# Designing a minibinder against an Ignicoccus UspA domain protein

The target is a UspA domain protein from Ignicoccus.

Target sequence: MKKALVAVDGSEYSKYAVEYVSDLLNKDSWEVVVLHVIPSMEEFGIESVAPPSLVAQLLEELKENAKKIVEESAKVFQDKGFKVSTLIKEGHVGKTIVETAKELDADLIALGTRGLSGIKAIILGSVARYVANHAHCPVLVVRKKGA

Starting binder: MSYKPTPEIKDGKLIVTLKRGDAEFPLQDPNYKDLNSFRRFLRTLKSILKDNGFSDDEVKEVLEEVERVVAAN

Co-folded model of the target and the binder:
């Protein structure tokens, strides 16, 4: 049984990636781990200037959203009969994906790429680029044809 | 076969692009010169091809082309 780590962020691009990967992989050959990484509060630059109670509130909201993201993504695979588990982690997004895949001895990392949007797409595209350049296993970057 | 995935070496990575529906799936390995990484890549590629309607002969042809491209680099 091969293991695929599917990294998701709740965007339309990660939702497309989940759908396409669930069609590409066979439930009889693959088990799936759905991962969401919460970017650390240091990456936002907020933690050094915000009151501790506001930081705690923001983190709790991010954790609630992360749970929704992984549960919705996992349901797509579960409904198709895959063996599925979920993970939520905090940290540098690309590094955490690579490290988690290595810890799991994953046979595949799958993730989407953003579409043709502006600066945000470039920043989020750096996660896919980081993972594709540092992973110990094959990386599958899912995109729509013509994107 | 309706299309033939072709391997390439680009920017130091081994890439085989798969297609299904309106999606593209570049399968990439930046460590293809490491034997363990390359063997995993071949196993992963083989599994996906078999599960997506490629015959045993078609799978063998794709894997042999991947090996040939890697050997040339």
């Amino acid at each position: 049984m091969k293991k695929a780590l599917v990294a998701v962020d709740g965007s339309e691009y990660s939702k497309y990636a989940v759908e396409y990967v669930s069609d590409l992989l066979n439930k009889d050959s693959w088990e799936v781990v759905v991962l969401h990484v919460i970017p650390s509060m240091e990456e936002f630059g907020i933690e050094s200037v915000a009151p501790p109670s506001l930081v705690a509130q923001l983190l709790e909201e991010l954790k609630e959203n992360a749970k929704k993201i992984v549960e919705e993504s996992a349901k797509v695979f579960q409904d198709k009969g895959f063996k599925v588990s979920t993970l939520i982690k905090e940290g540098h997004v690309g590094k955490t994906i690579v490290e988690t895949a290595k810890e799991l001895d994953a046979d595949l990392i799958a993730l989407g790429t953003r579409g043709l949007s502006g600066i945000k797409a470039i920043i989020l595209g750096s996660v896919a680029r980081y993972v594709a350049n540092h992973a110990h296993c094959p990386v599958l970057v899912v995109r729509k044809k013509g994107a | 076969m309706s299309y033939k995935p072709t391997p390439e070496i680009k920017d130091g990575k081994l890439i085989v692009t798969l297609k299904r529906g309106d999606a593209e799936f570049p399968l990439q390995d930046p460590n293809y010169k490491d034997l363990n990484s390359f063997r995993r890549f071949l196993r992963t590629l083989k599994s996906i091809l078999k599960d997506n309607g490629f015959s045993d002969d078609e799978v063998k042809e794709v894997l042999e082309e991947v090996e040939r491209v890697v050997a040339a680099n």

All structures and binding changes here are computer predictions, not measurements.

## The binder's third strand and the residues leading into it

The first replacement is P26→L, in the binder's third strand. P26 pairs its backbone with target V141 and packs against V141 and R143. For this variant, predicted affinity declines sharply relative to the starting binder, our baseline. Leucine keeps the backbone bond but leans toward target I122, while binder K19 and G21 lose touch with target K145. Proline's compact ring probably suits the strand's shape here.

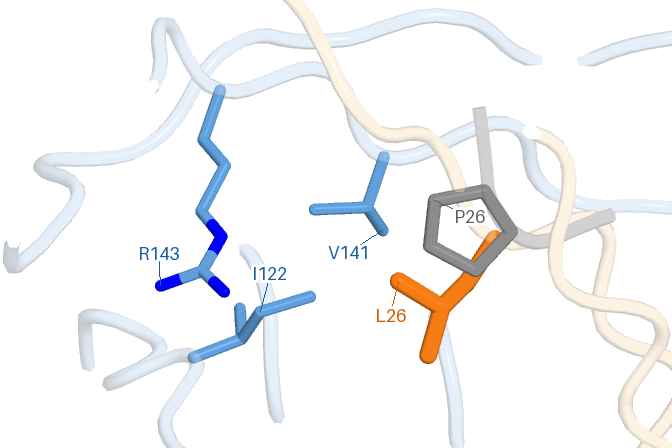
P26→L near target I122, V141 and R143, with the old side chain gray, the new one orange and target residues blue. Here and below, any dashes link polar atoms that lie close in one sampled model; the text goes by what most predictions agree on, which may be fewer bonds.

E24→D shortens an acid on the same strand. E24 makes both a backbone hydrogen bond and a salt bridge with target R143, and rests against K145. The replacement has no real effect on predicted binding. Aspartate retains those contacts and adds a salt bridge to K145, so either acid seems to serve beside this basic patch.

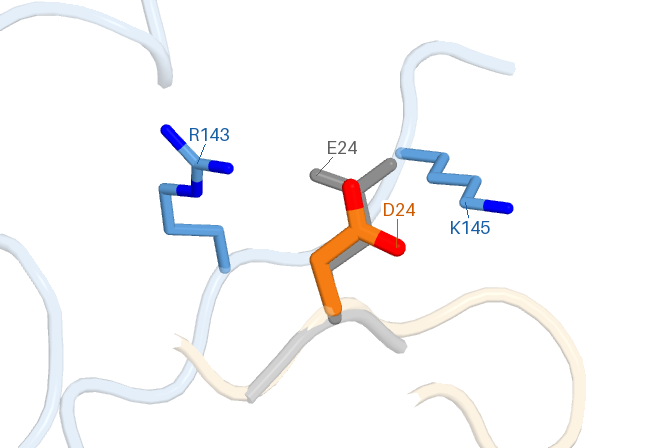
E24→D beside target R143 and K145.

R20→Y alters the binder's second strand, where R20 hydrogen-bonds to the backbone of target D23 and packs on D23 and L24. Once it is made, the binder is expected to grip more loosely than the baseline. The new tyrosine lies against the target's own Y20 and D23, without the hydrogen bond or the L24 contact. A flexible, positive side chain may be a better partner for that acidic spot.

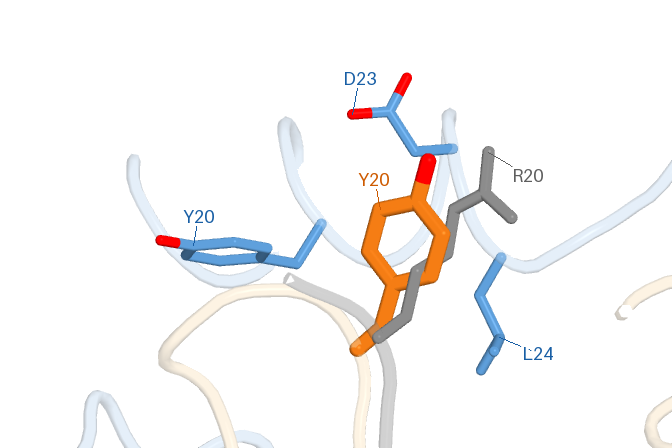
Binder R20→Y with target Y20, D23 and L24.

F25→G removes a third-strand ring that sits against target Y20, L24, L140 and V142. Predicted binding resembles the baseline's. Glycine only grazes the patch, although binder L18 and R20 pick up contacts with target Y20. Those might compensate, but the contacts don't really explain why losing so much hydrophobic packing costs so little.

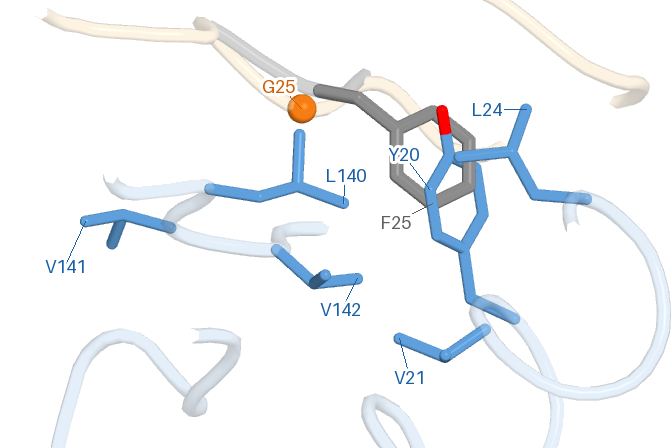
F25→G among target Y20, V21, L24, L140, V141 and V142.

D22→Q is in the loop joining the two strands. D22 packs against and hydrogen-bonds to target Y20, and pairs its backbone with K145. Modelled affinity falls steeply. Glutamine only brushes target Y20 and R143, the binder shifts position, and its K13 loses a hydrogen bond to target N133. Aspartate is well suited to tight turns, and may hold this one in the shape needed for docking.

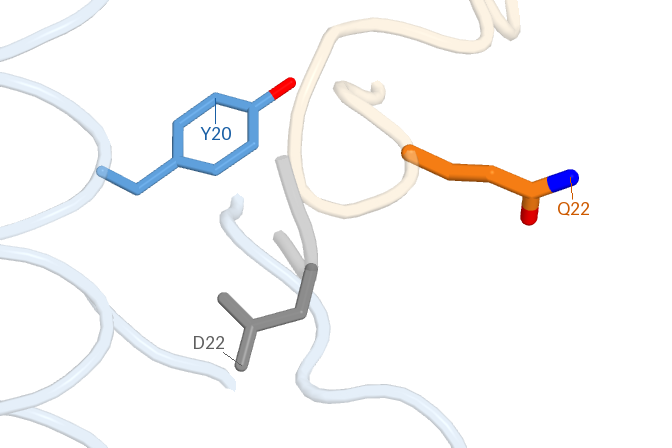
D22→Q near target Y20, with the old binder overlaid on the new pose.

## The helix rim and the strand edge

N52→Y changes the binder's first helix, where N52 hydrogen-bonds to the backbone of target L24. The predicted effect is strongly unfavorable. The variant cannot be placed reliably on the target, so its contacts can't be interpreted. Plausibly, a large ring does not fit where a small amide meets the backbone.

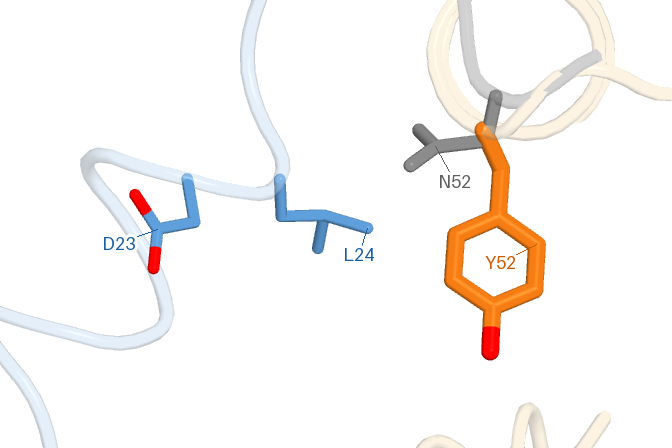
N52→Y beside target D23 and L24.

E24→W swaps the acid that engages target R143 and K145 for a bulky aromatic. With it, the binder is expected to hold on far more loosely than the baseline. Tryptophan hardly reaches R143, and both the salt bridge and the backbone bond vanish. Since aspartate is tolerated, the trouble is probably lost charge, added bulk or both.

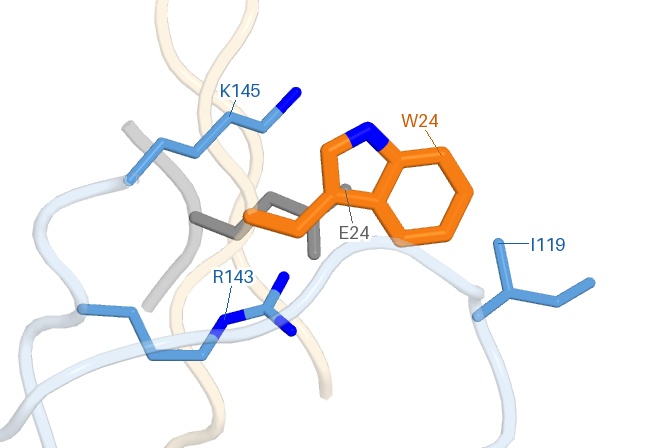
E24→W with target I119, R143 and K145.

G21→I adds a branched side chain to the loop, where glycine's backbone hydrogen-bonds to target K145. Computed binding trails the baseline's by a wide margin. Isoleucine makes no lasting target contact, and the neighboring D22 loses its bond to target Y20. Glycine can adopt backbone angles that isoleucine resists, so the turn is likely distorted.

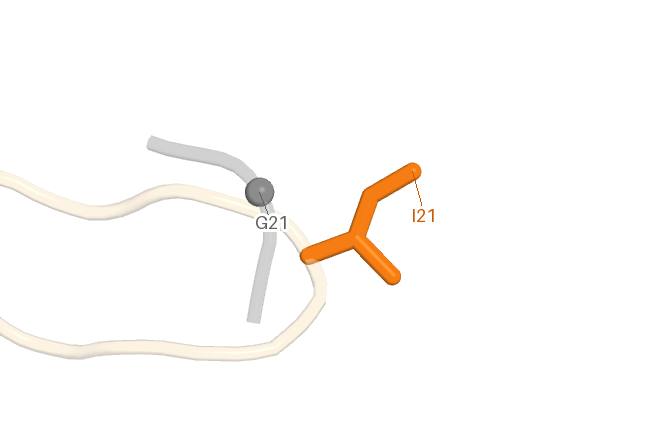
G21→I, with the old binder overlaid on the new pose.

D22→R reverses the charge of the loop residue that contacts target Y20 and K145. Predicted affinity drops heavily. The binder shifts again, with arginine just skimming target Y20 and V141, and binder E24 now pairing with V141. Because neutral glutamine fares badly too, charge repulsion is unlikely to be the whole story. Both results suggest the turn depends on the short aspartate.

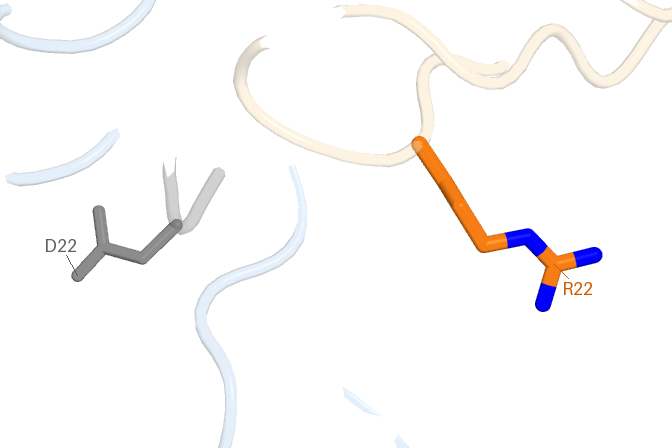
D22→R, with the old binder overlaid on the new pose.

## The far end of the third strand

Q28→I replaces a residue whose contact is a backbone hydrogen bond with target V139. The predicted effect is favorable, and this design becomes the baseline. Isoleucine keeps that bond and adds no contact of its own. Around it, binder K13, P26 and P30 gain packing on target N133, I122 and A135, respectively, while binder G21 and N31 lose hydrogen bonds. Beta-branched residues favor strands, so isoleucine may steady the pairing with the target.

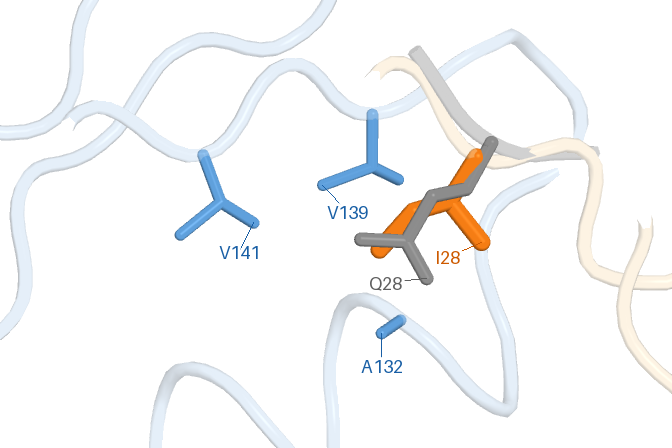
Q28→I near target A132, V139 and V141.

L27→F enlarges the neighboring side chain, which packs on target P138 and L140. This design is expected to grip much less tightly than the new baseline. Phenylalanine keeps L140 and reaches target L108, but gives up P138. The site apparently selects for shape as well as hydrophobicity, and a flat ring fits less well than leucine.

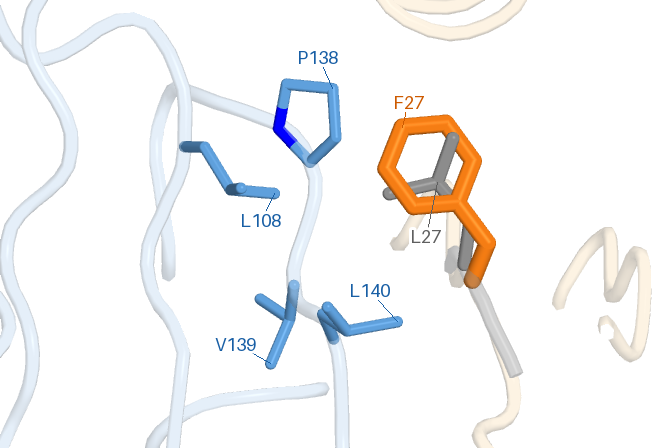
L27→F among target L108, P138, V139 and L140.

E24→D returns, now alongside I28, with glutamate still contacting target R143 and K145. Predicted binding is similar to the baseline's. Aspartate again keeps the backbone bond and forms salt bridges with both basic residues. As before, the extra bridge brings no clear gain, perhaps because exposed charges are screened by water. E24 stays.

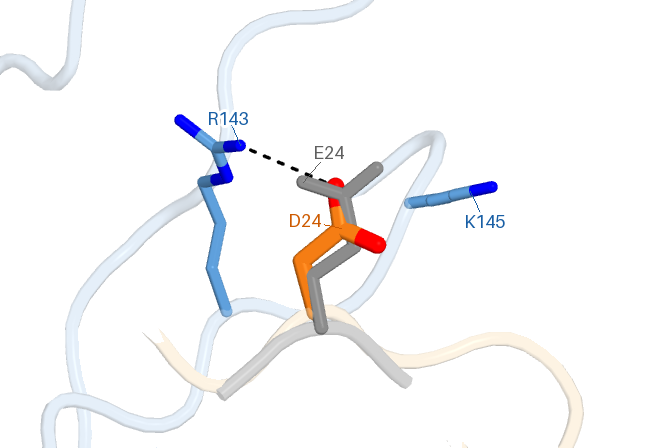
E24→D in the I28 design, beside target R143 and K145.

## The helix face and adjoining strand and loop

T44→I is in the binder's first helix. T44 packs on target W30 and P138 and hydrogen-bonds to the backbone of D107. Predicted affinity improves, so I44 joins I28 in the baseline. Isoleucine keeps the packing but cannot make the hydrogen bond. Nearby, binder R40 trades its bonds with target A106 and D107 for one to the backbone of H136, and binder S47 gains a bond to target K2. A more hydrophobic side chain probably suits the tryptophan and proline rings well enough to outweigh the lost polar contacts.

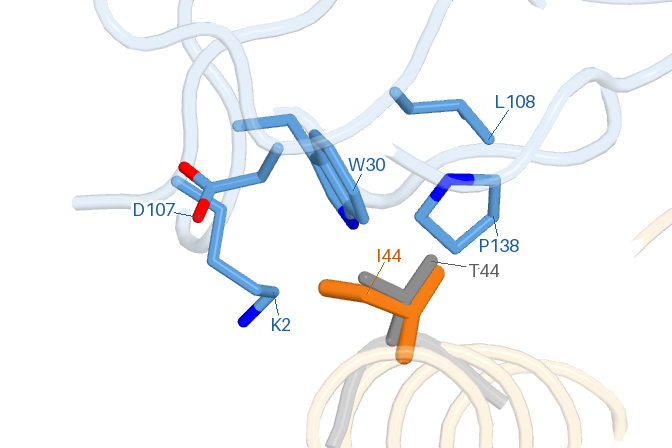
T44→I with target K2, W30, D107, L108 and P138.

F38→L changes a residue in the same helix that has no persistent contact with the target. It makes essentially no difference to predicted binding. Leucine also stays out of the interface, consistent with a conservative swap away from the binding face. The baseline keeps F38.

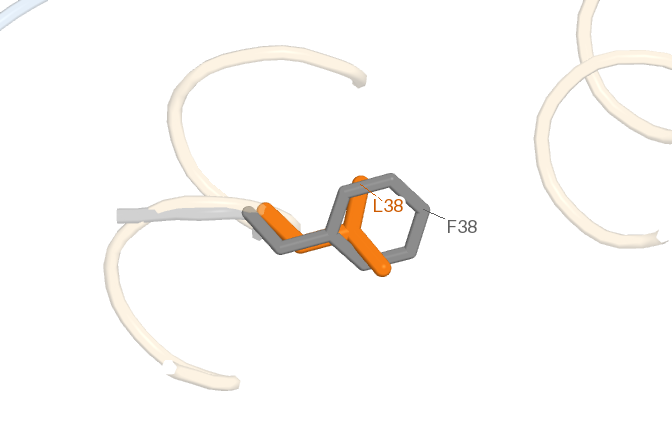
F38→L, with no target residue close enough to show.

P30→N sits in the loop after the third strand, where proline rests on target A135. The resulting binder is expected to grip about as tightly as the baseline. Asparagine hydrogen-bonds to the backbones of target A132 and A135 and packs on N133. Those bonds may only offset the cost of shedding water and losing proline's rigidity, and P30 is retained.

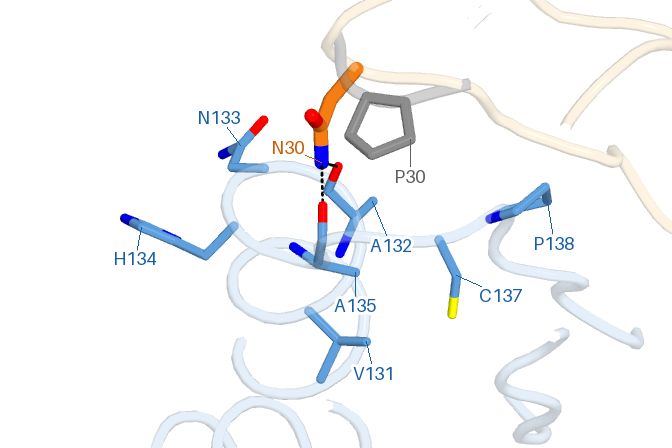
P30→N near target A132, N133 and A135.

D51→R replaces a helix residue that packs against and hydrogen-bonds to target N26. Modelled binding falls far behind the baseline's. Arginine leaves N26 for target L24 and the backbone of D23, while binder R20 loses its own L24 contact. The long side chain may crowd a region that R20 already serves.

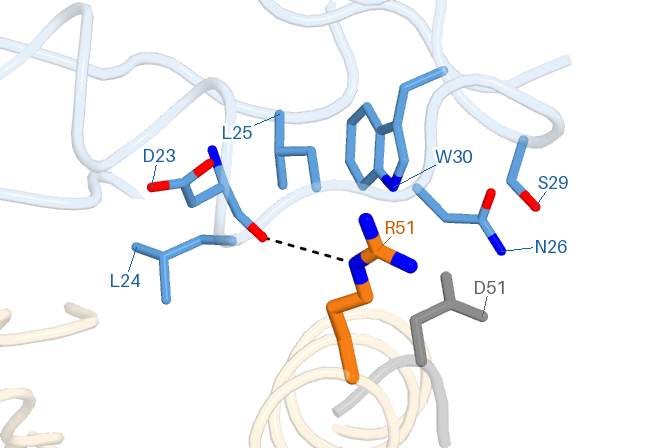
D51→R with target D23, L24, N26 and S29.

I48→W puts a large ring where the helix packs on target L24 and L25. Predicted affinity declines greatly. Tryptophan touches L24 but not L25, and binder K13 and R20 lose contacts in other parts of the interface. The ring is probably too big to sit here without disturbing the fit.

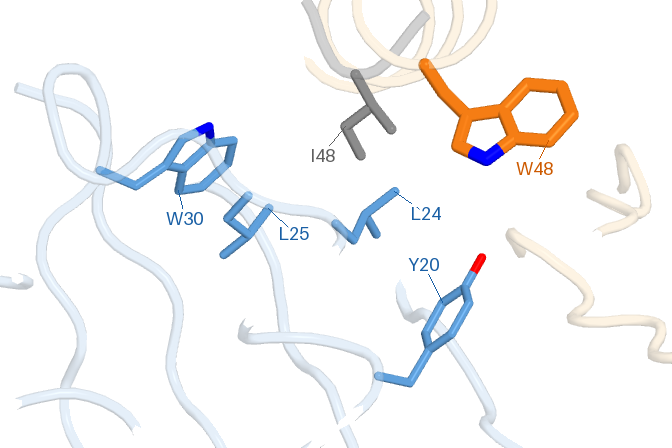
I48→W among target Y20, L24, L25 and W30.

I44→M revisits the helix position that lies against target W30 and P138. The computed effect is very unfavorable. Methionine keeps both contacts and even reaches target L108, but binder L27 loses P138 and binder R20 loses L24. With threonine workable and isoleucine preferred, the site seems to favor a compact, branched shape over a long, flexible one.

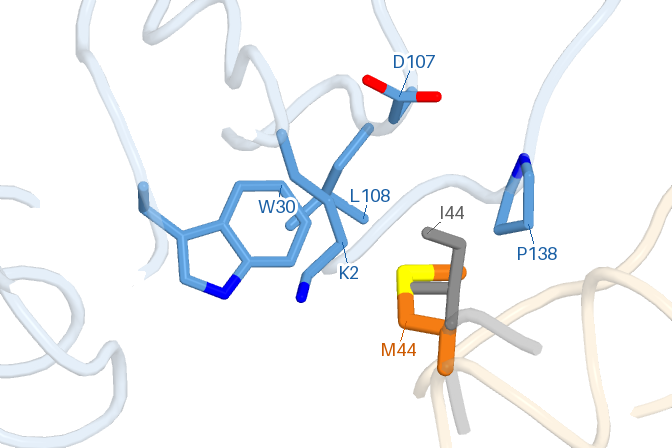
I44→M with target W30, L108 and P138.

E24→P changes the strand residue that pairs with target R143 and packs on K145. The binder is then expected to grip far more loosely than the baseline. Proline scarcely touches R143, and binder D22 loses its hydrogen bonds to target Y20 and K145. Proline has neither a charge nor a backbone NH, which likely explains why the salt bridge and strand pairing disappear together.

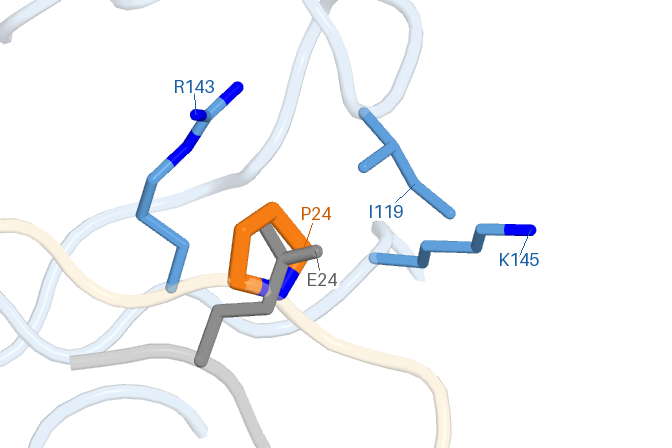
E24→P with target I119, R143 and K145.

## The interface as a whole

The best design carries Q28→I + T44→I and is predicted to bind far better than the starting binder, with a confidently modelled interface.

Final binder: MSYKPTPEIKDGKLIVTLKRGDAEFPLIDPNYKDLNSFRRFLRILKSILKDNGFSDDEVKEVLEEVERVVAAN

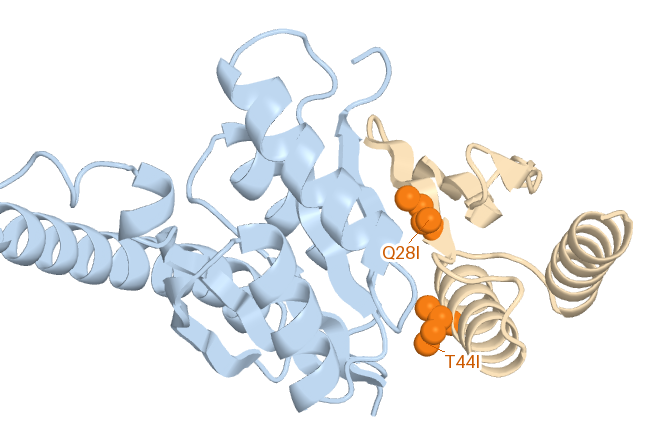
The final complex, with the target pale blue, the binder pale orange and the side chains that differ from the start as orange spheres.

The predictions favor a binder that extends the target's sheet, with binder positions 24, 26 and 28 pairing with target R143, V141 and V139. They favor an acid of either length at 24, proline over leucine at 26, and isoleucine over glutamine at 28. The turn before this strand does best with G21 and D22 intact, preceded by R20 against target D23 and L24.

For hydrophobic packing, the predictions favor moderately sized, branched side chains on the binder: L27 on target P138 and L140, I44 on W30 and P138, and I48 on L24 and L25. At the helix rim they favor the short, polar D51 and N52, bonded to target N26 and the L24 backbone. Binder positions 25, 30 and 38 each tolerate the replacement tried, even though F25 looks central.

What to avoid, on these predictions, is aromatic bulk at binder positions 20, 24, 27, 48 and 52, longer side chains at 21, 22, 44 and 51, and proline at 24. Extra contacts alone are a poor guide, since what this target seems to reward is intact strand pairing supported by side chains of the right shape.